Sequence changes in a minibinder against Listeria Immunity protein 8

Target, Immunity protein 8 from Listeria: MKKQNRLELVLLQEIHSTELDLPLKEWQPSPQEEIYLVVDMFIGTNDVKKGGNYFYVLVVTPGAINKLQHVPKEKRKLIVMEHYSYDLLLKKIEIILEKCSKENWDDSCQALQNYFYWEFENYKS

Starting minibinder: PVRYDELSSEERAAIYFELAPVVRDWRIRRGGQASPEDHRVFKRLRRLYAEHGDVFTPEELLREA

Computed backbone of the complex, before any changes:
């Protein structure tokens, strides 16, 4: 039995960090236990003509969490890793995307905002 | 001016929040698709704001690239 209808899959289409001078995949922090990095993602569906949205998330190790005093606790959207690796980061993101895939993009985008900062968060026209 | 590379990661993350309206407005004007220039524009916009306190338009940054 399928756990979801096959409406529109939520997919990570691009991942970057503007804090780095090299691609995120090539970044090898030292030490891997002391990181605090903002990661940008472009997330959409399997229908690339519909586009998508930018999201970002704070990727931190446990020792860096006390550095988040400027972000209210109820608004902190974090991926916490004991040891940073690109592959583990992607796995954690993919799990979140699976949890957030709903019947349509609007519902999926709302679910994603529980985990990631959405580019239009708090937008008022 | 403060050099961007001298900022802590927390200070750089705060720049994301300060510039979110500018990035959002530019994205709205451009529609919903990713552009090859987006990453370069976001990076440059964030670094120039950190160094000078000025908000450039993404269009200005694209012409300078």
């Amino acid at each position: 039995m399928k756990k979801q209808n096959r409406l529109e899959l939520v997919l990570l289409q691009e991942i970057h960090s503007t804090e780095l001078d090299l691609p995120l995949k090539e970044w090898q922090p030292s030490p891997q236990e002391e990181i605090y990095l903002v990661v940008d993602m472009f997330i959409g569906t399997n229908d690339v003509k519909k586009g998508g949205n930018y999201f970002y998330v704070l990727v931190v190790t446990p020792g860096a969490i006390n550095k988040l005093q400027h972000v209210p606790k109820e608004k902190r959207k974090l991926i916490v890793m004991e040891h940073y690796s690109y592959d583990l980061l992607l796995k954690k993101i993919e799990i979140i995307l699976e949890k957030c895939s709903k019947e349509n993009w609007d519902d999926s985008c709302q679910a994603l905002q529980n985990y990631f900062y959405w580019e239009f968060e708090n937008y008022k026209s | 001016p403060v050099r961007y590379d001298e900022l802590s990661s927390e200070e750089r993350a705060a720049i994301y929040f300060e510039l979110a309206p500018v990035v959002r407005d530019w994205r709205i004007r451009r529609g919903g698709q990713a552009s090859p220039e987006d990453h370069r524009v976001f990076k440059r916009l964030r670094r120039l704001y950190a160094e000078h306190g000025d908000v450039f338009t993404p269009e200005e940054l694209l012409r300078e690239a």

All structures and binding outcomes here are predictions, with no experimental measurements behind them.

1. The first mutant was S9F+E10V, in the binder's first helix. Both original residues lay against target Y36; S9 also hydrogen-bonded to its backbone, and E10 touched target H70. The variant was predicted to bind less strongly than the starting design, which remained the baseline. It could not be placed reliably on the target. Phenylalanine cannot replace a serine hydroxyl, but either change could have been responsible.

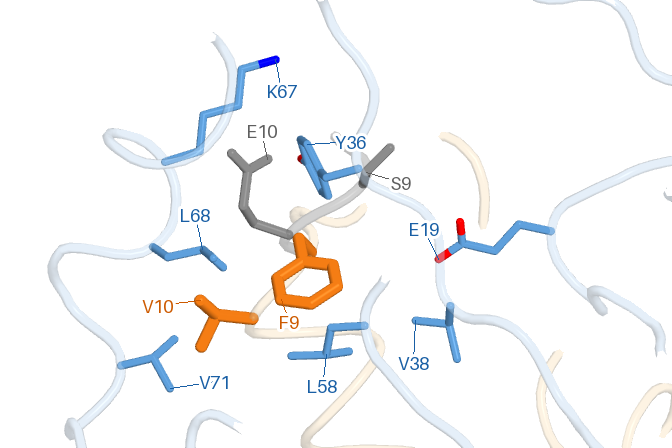
S9F+E10V near target Y36 and K67, with old side chains in gray, new ones in orange and target residues in blue. These views use one predicted model apiece and draw its polar contacts as dashes; the text counts only contacts that most of the models share.

2. F17W+R46P altered both interface helices. Binder F17 had rested on target Y56 and Y117, while R46 hydrogen-bonded to target T18 and paired with target D40. Computed binding was far weaker, with no dependable pose. Proline may have disrupted the second helix, though the bulkier tryptophan could also have contributed.

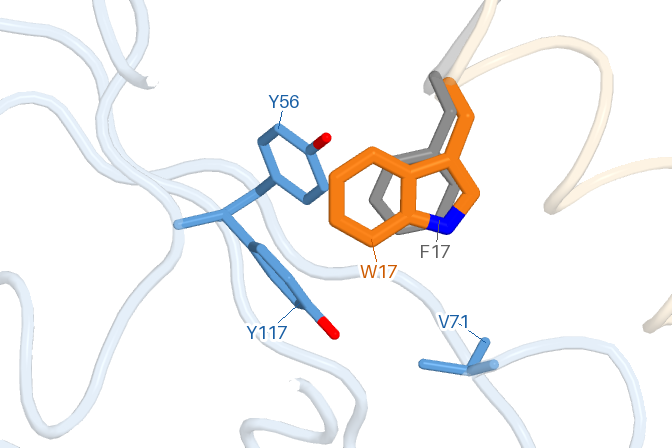
F17W overlaid on the earlier pose, with target Y56, V71 and Y117.

3. R24Y+S35F replaced an arginine lying against target F120 and Y123 and a loop serine that grazed target Y54. Predicted affinity fell far below the baseline. The complex was too uncertain to assign contacts; a rigid ring may have fitted poorly in place of the flexible arginine, the small serine, or both.

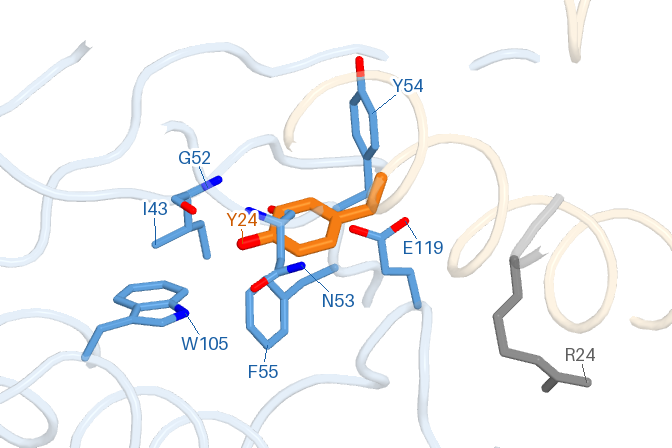
R24Y overlaid on the earlier pose, near target Y54, F55 and E119.

4. K43L changed a second-helix lysine that touched target T18, hydrogen-bonded to the backbone of target L20 and formed a salt bridge with target D21. The modelled outcome was a loss against the baseline. No clear binding geometry emerged. Leucine offers neither charge nor a side-chain hydrogen-bond donor, which this acidic target loop probably favors.

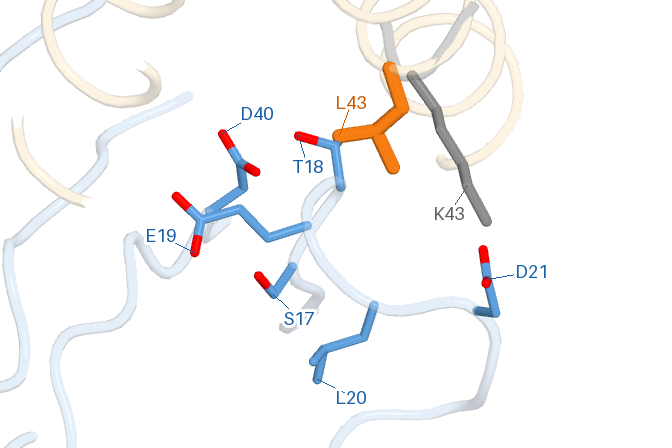
K43L overlaid on the earlier pose, beside target T18, L20 and D21.

5. H39L+R47V replaced a histidine nestled against target H16 and T18 and an arginine paired with target D21. By prediction, this variant probably bound less strongly, and its placement was uncertain. Losing the charge pair is a plausible reason, but cannot be separated from losing the histidine.

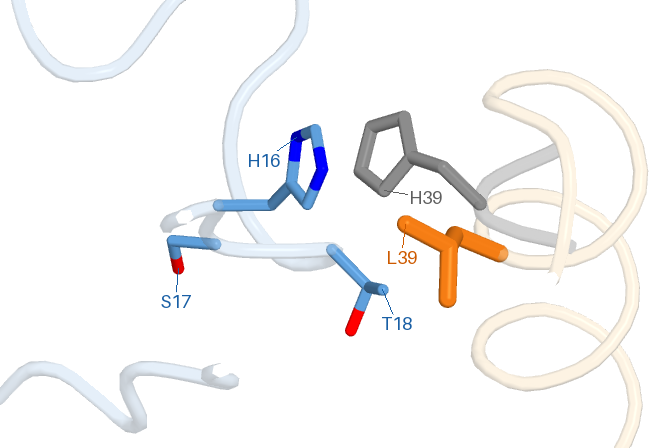
H39L with target H16, S17 and T18.

6. D38Y changed a second-helix aspartate that touched and hydrogen-bonded to target Y54. Computed binding was about the same, and the baseline was kept. Tyrosine still met target Y54, without the hydrogen bond. Elsewhere, binder E10 and R46 gained salt bridges to target K67 and E19, while binder Y16 and R27 each lost a hydrogen bond. Gains and losses may have cancelled.

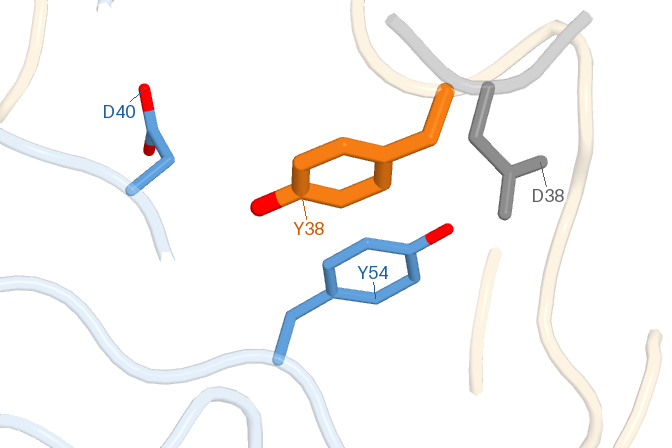
D38Y with target D40 and Y54.

7. Y16F removed the hydroxyl from a first-helix tyrosine that hydrogen-bonded to target T18 and D40 and leaned on target V38, D40 and Y56. Predicted affinity improved, and this mutant became the baseline. The ring kept target V38 and Y56, while binder F17 traded target Y56 for L58. The site apparently suited a plain hydrophobic ring, perhaps because the hydroxyl's bonds did not repay the cost of stripping away its water.

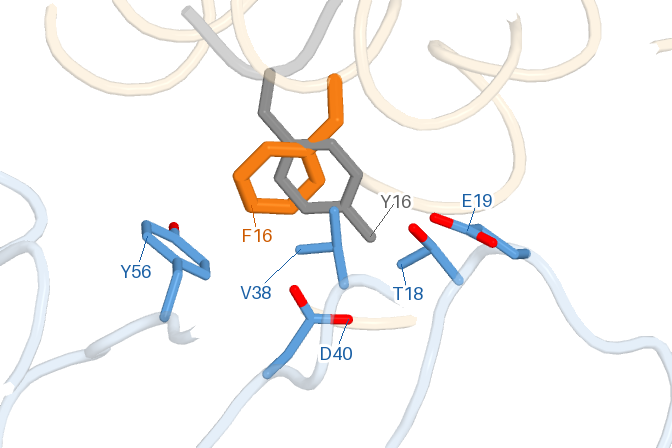
Y16F among target T18, V38, D40 and Y56.

8. R24L changed only the arginine beside target F120 and Y123. Against the new baseline, the predicted outcome was a large loss, without a trustworthy pose. Hydrophobicity alone seemed insufficient here: arginine's reach and flat, charged tip may suit these aromatic rings, a reading also consistent with the earlier mutant containing R24Y.

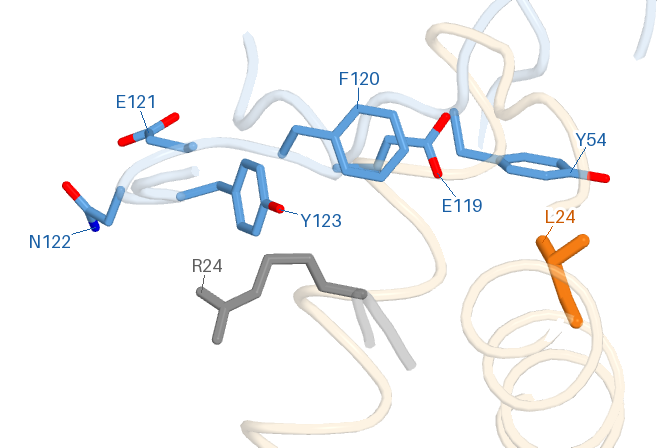
R24L overlaid on the earlier pose, with target E119, F120 and Y123.

9. H39T shortened the histidine that, in this baseline, rested on target H16. The variant was expected to bind far less strongly, and its contacts could not be read with confidence. Threonine probably lacked the ring's reach, and its branched side chain is also less comfortable in a helix.

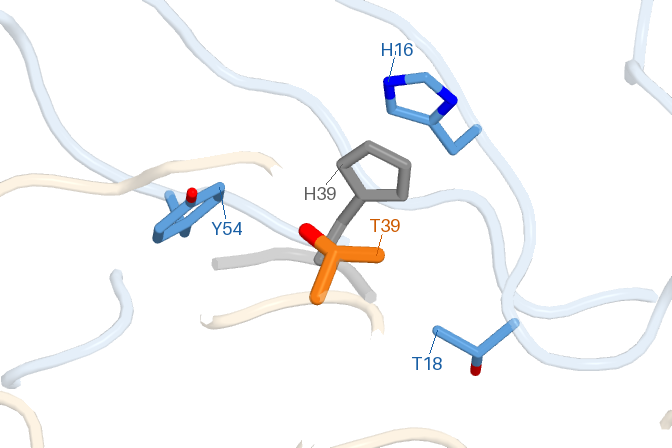
H39T overlaid on the earlier pose, with target H16, T18 and Y54.

10. D5E+I28R altered a loop aspartate near the like-charged target D21 and an isoleucine tucked against target F120 and Y123. Computed binding was much weaker, and the pose was unresolved. D5E preserved the negative charge, whereas I28R introduced a charge at a hydrophobic contact, making it the likelier, though unproven, cause.

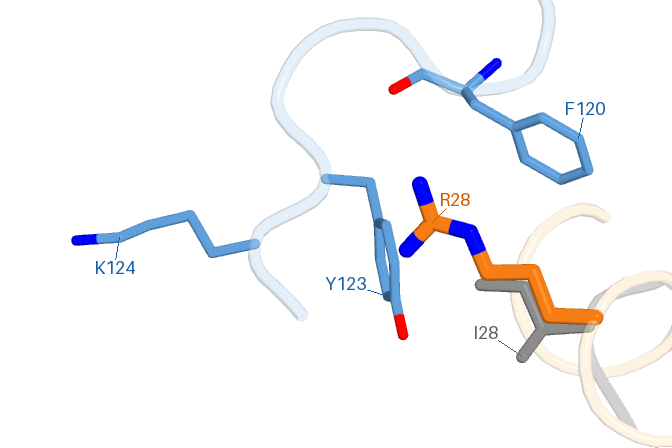
I28R overlaid on the earlier pose, with target F120, Y123 and K124.

11. S9W+V23Y enlarged two first-helix residues: the serine bonded to the backbone of target Y36, and a valine that only brushed target Y56. Predicted affinity dropped sharply, with no reliable complex to inspect. Both mutants with an aromatic at binder position 9 fared poorly, suggesting limited room, although each carried a second change.

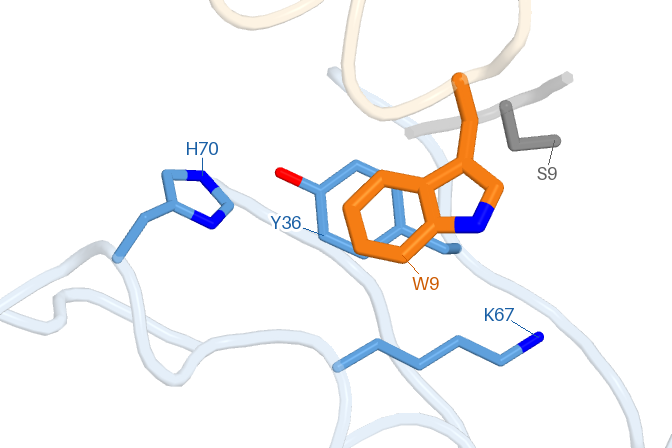
S9W with target Y36, K67 and H70.

12. R46Q replaced the second-helix arginine that touched and hydrogen-bonded to target T18. The modelled outcome was a large gain, and the change joined Y16F in the baseline. Glutamine kept the hydrogen bond. Binder F17 now met target V38 and Y56 instead of L58, and binder A20 reached target Y56, although binder K43 lost its salt bridge. A shorter, neutral side chain may have let the first helix settle better against the target's strands.

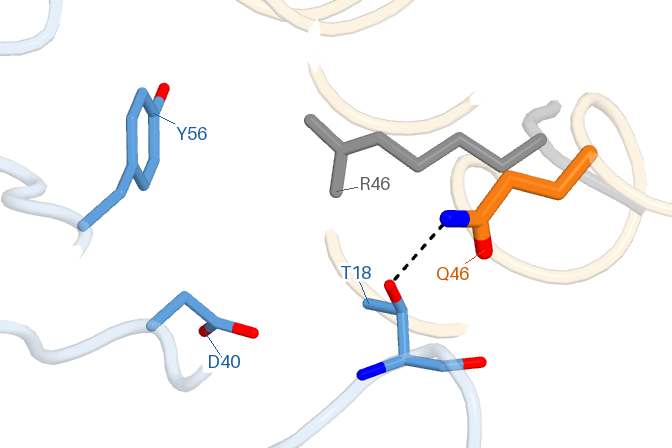
R46Q with target T18, D40 and Y56.

13. D38V removed the binder carboxylate that hydrogen-bonded to target Y54. This variant was predicted to bind far less strongly and had no convincing pose. Since tyrosine had been tolerated here in an earlier background, the missing bond is probably not the whole explanation. Valine may offer neither polar bonding nor a ring's broad contact, and it favors helices only weakly.

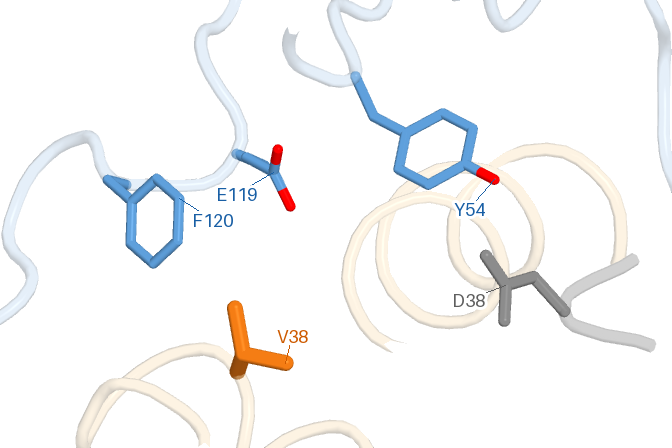
D38V overlaid on the earlier pose, with target Y54, E119 and F120.

14. F42M+A65V changed a second-helix phenylalanine touching target T18 and the binder's last residue, which had no persistent target contact. Computed binding was tighter, and both changes entered the baseline. Methionine still touched target T18 and valine made no steady contact, so the contacts do not explain the gain or show which change supplied it.

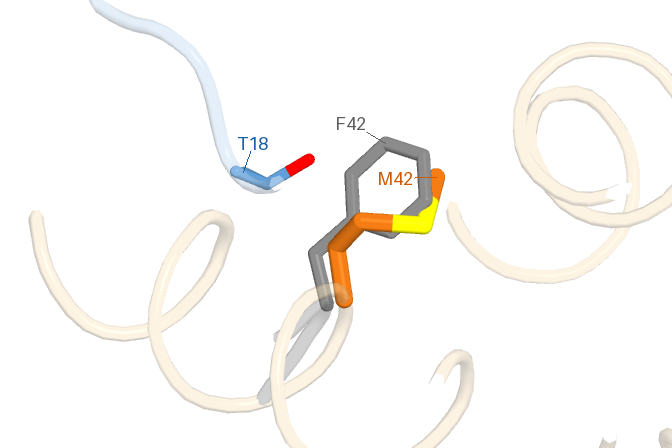
F42M beside target T18.

15. E18L+M42F replaced a first-helix glutamate with no stable target contact and returned the methionine at target T18 to phenylalanine. Predicted affinity was greatly diminished. Leucine found no steady partner and phenylalanine still touched target T18, but the pose shifted and binder R12 lost its salt bridge to target E19. Flexible methionine may fit better here, though an effect of E18L cannot be excluded.

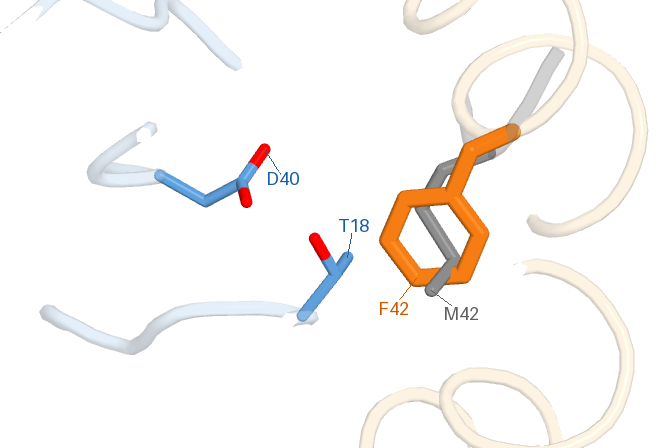
M42F with target T18 and D40, the earlier binder overlaid on the new pose.

16. D25M changed a first-helix aspartate that only skimmed target Y123. Relative to the baseline, the predicted outcome was a loss. Methionine made fuller contact with target Y123, but the salt bridge between binder R12 and target E19 again disappeared. Added packing at the rim may not have offset that loss.

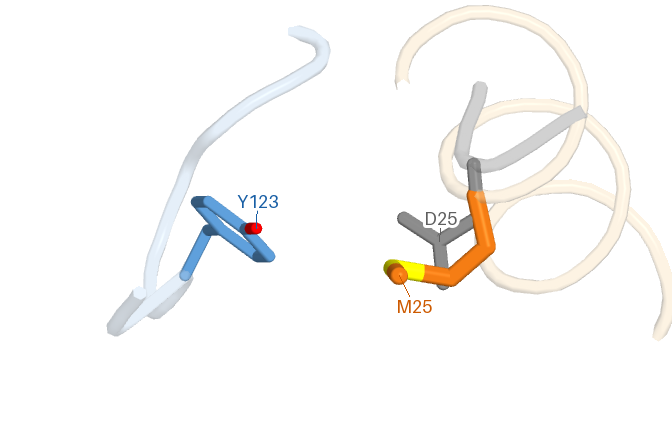
D25M beside target Y123.

17. I28T+S35D altered the isoleucine against target F120 and Y123 and the loop serine near target Y54. The variant was expected to bind much less strongly. Neither new residue held a target contact; binder D38 lost its hydrogen bond to target Y54, and binder H39 and F17 lost their packing against target Y54 and Y56, respectively. Threonine may have been too small and polar for the aromatic patch, though the added aspartate could share responsibility.

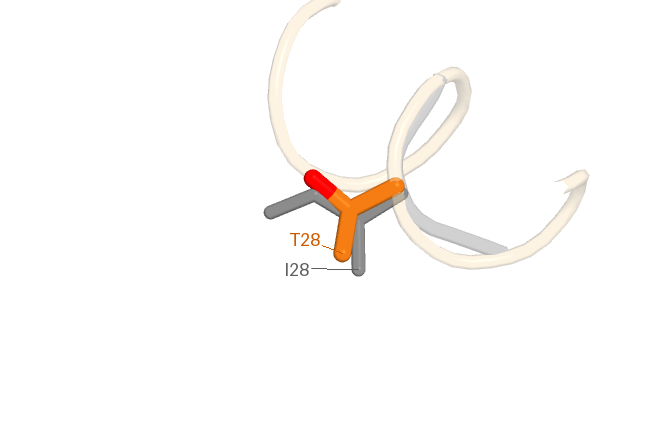
I28T, with the earlier binder overlaid on the new pose.

The best design overall was mutant 14, carrying Y16F+F42M+R46Q+A65V, and it was predicted to bind far better than the start.

Final sequence: PVRYDELSSEERAAIFFELAPVVRDWRIRRGGQASPEDHRVMKRLQRLYAEHGDVFTPEELLREV

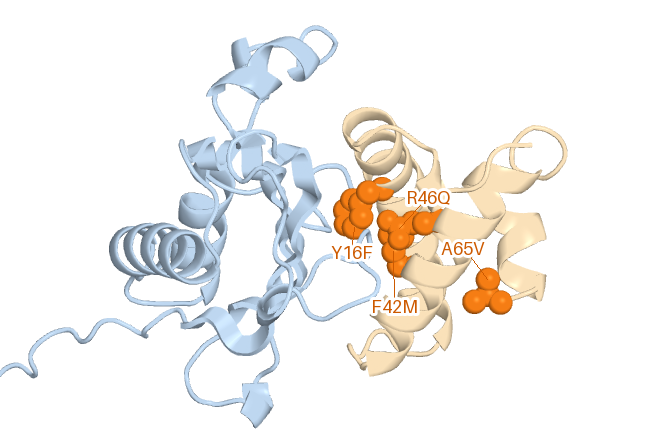
The final complex, with the target in pale blue, the binder in pale orange and side chains differing from the start as orange spheres.

Against this target, the predictions favor a hydrophobic center with polar contacts around it. On the binder's first helix, that means plain aromatic rings, F16 and F17, over target V38 and Y56, with long, charged R24 and hydrophobic I28 against target F120 and Y123. Small S9 sits by target Y36, and binder E10, R12 and R27 pair with target K67, E19 and E119.

On the second helix, they favor D38 bonding to target Y54, H39 against target H16, neutral Q46 and possibly flexible M42 at target T18, and positive K43 and R47 along the acidic loop ending at target D21. They argue against a hydroxyl on the ring at binder position 16, leucine at 24 or 43, methionine at 25, and short branched residues at 38 or 39. Less certainly, because the changes came in pairs, they also disfavor bulky rings at 9, polar residues at 28 and proline at 46.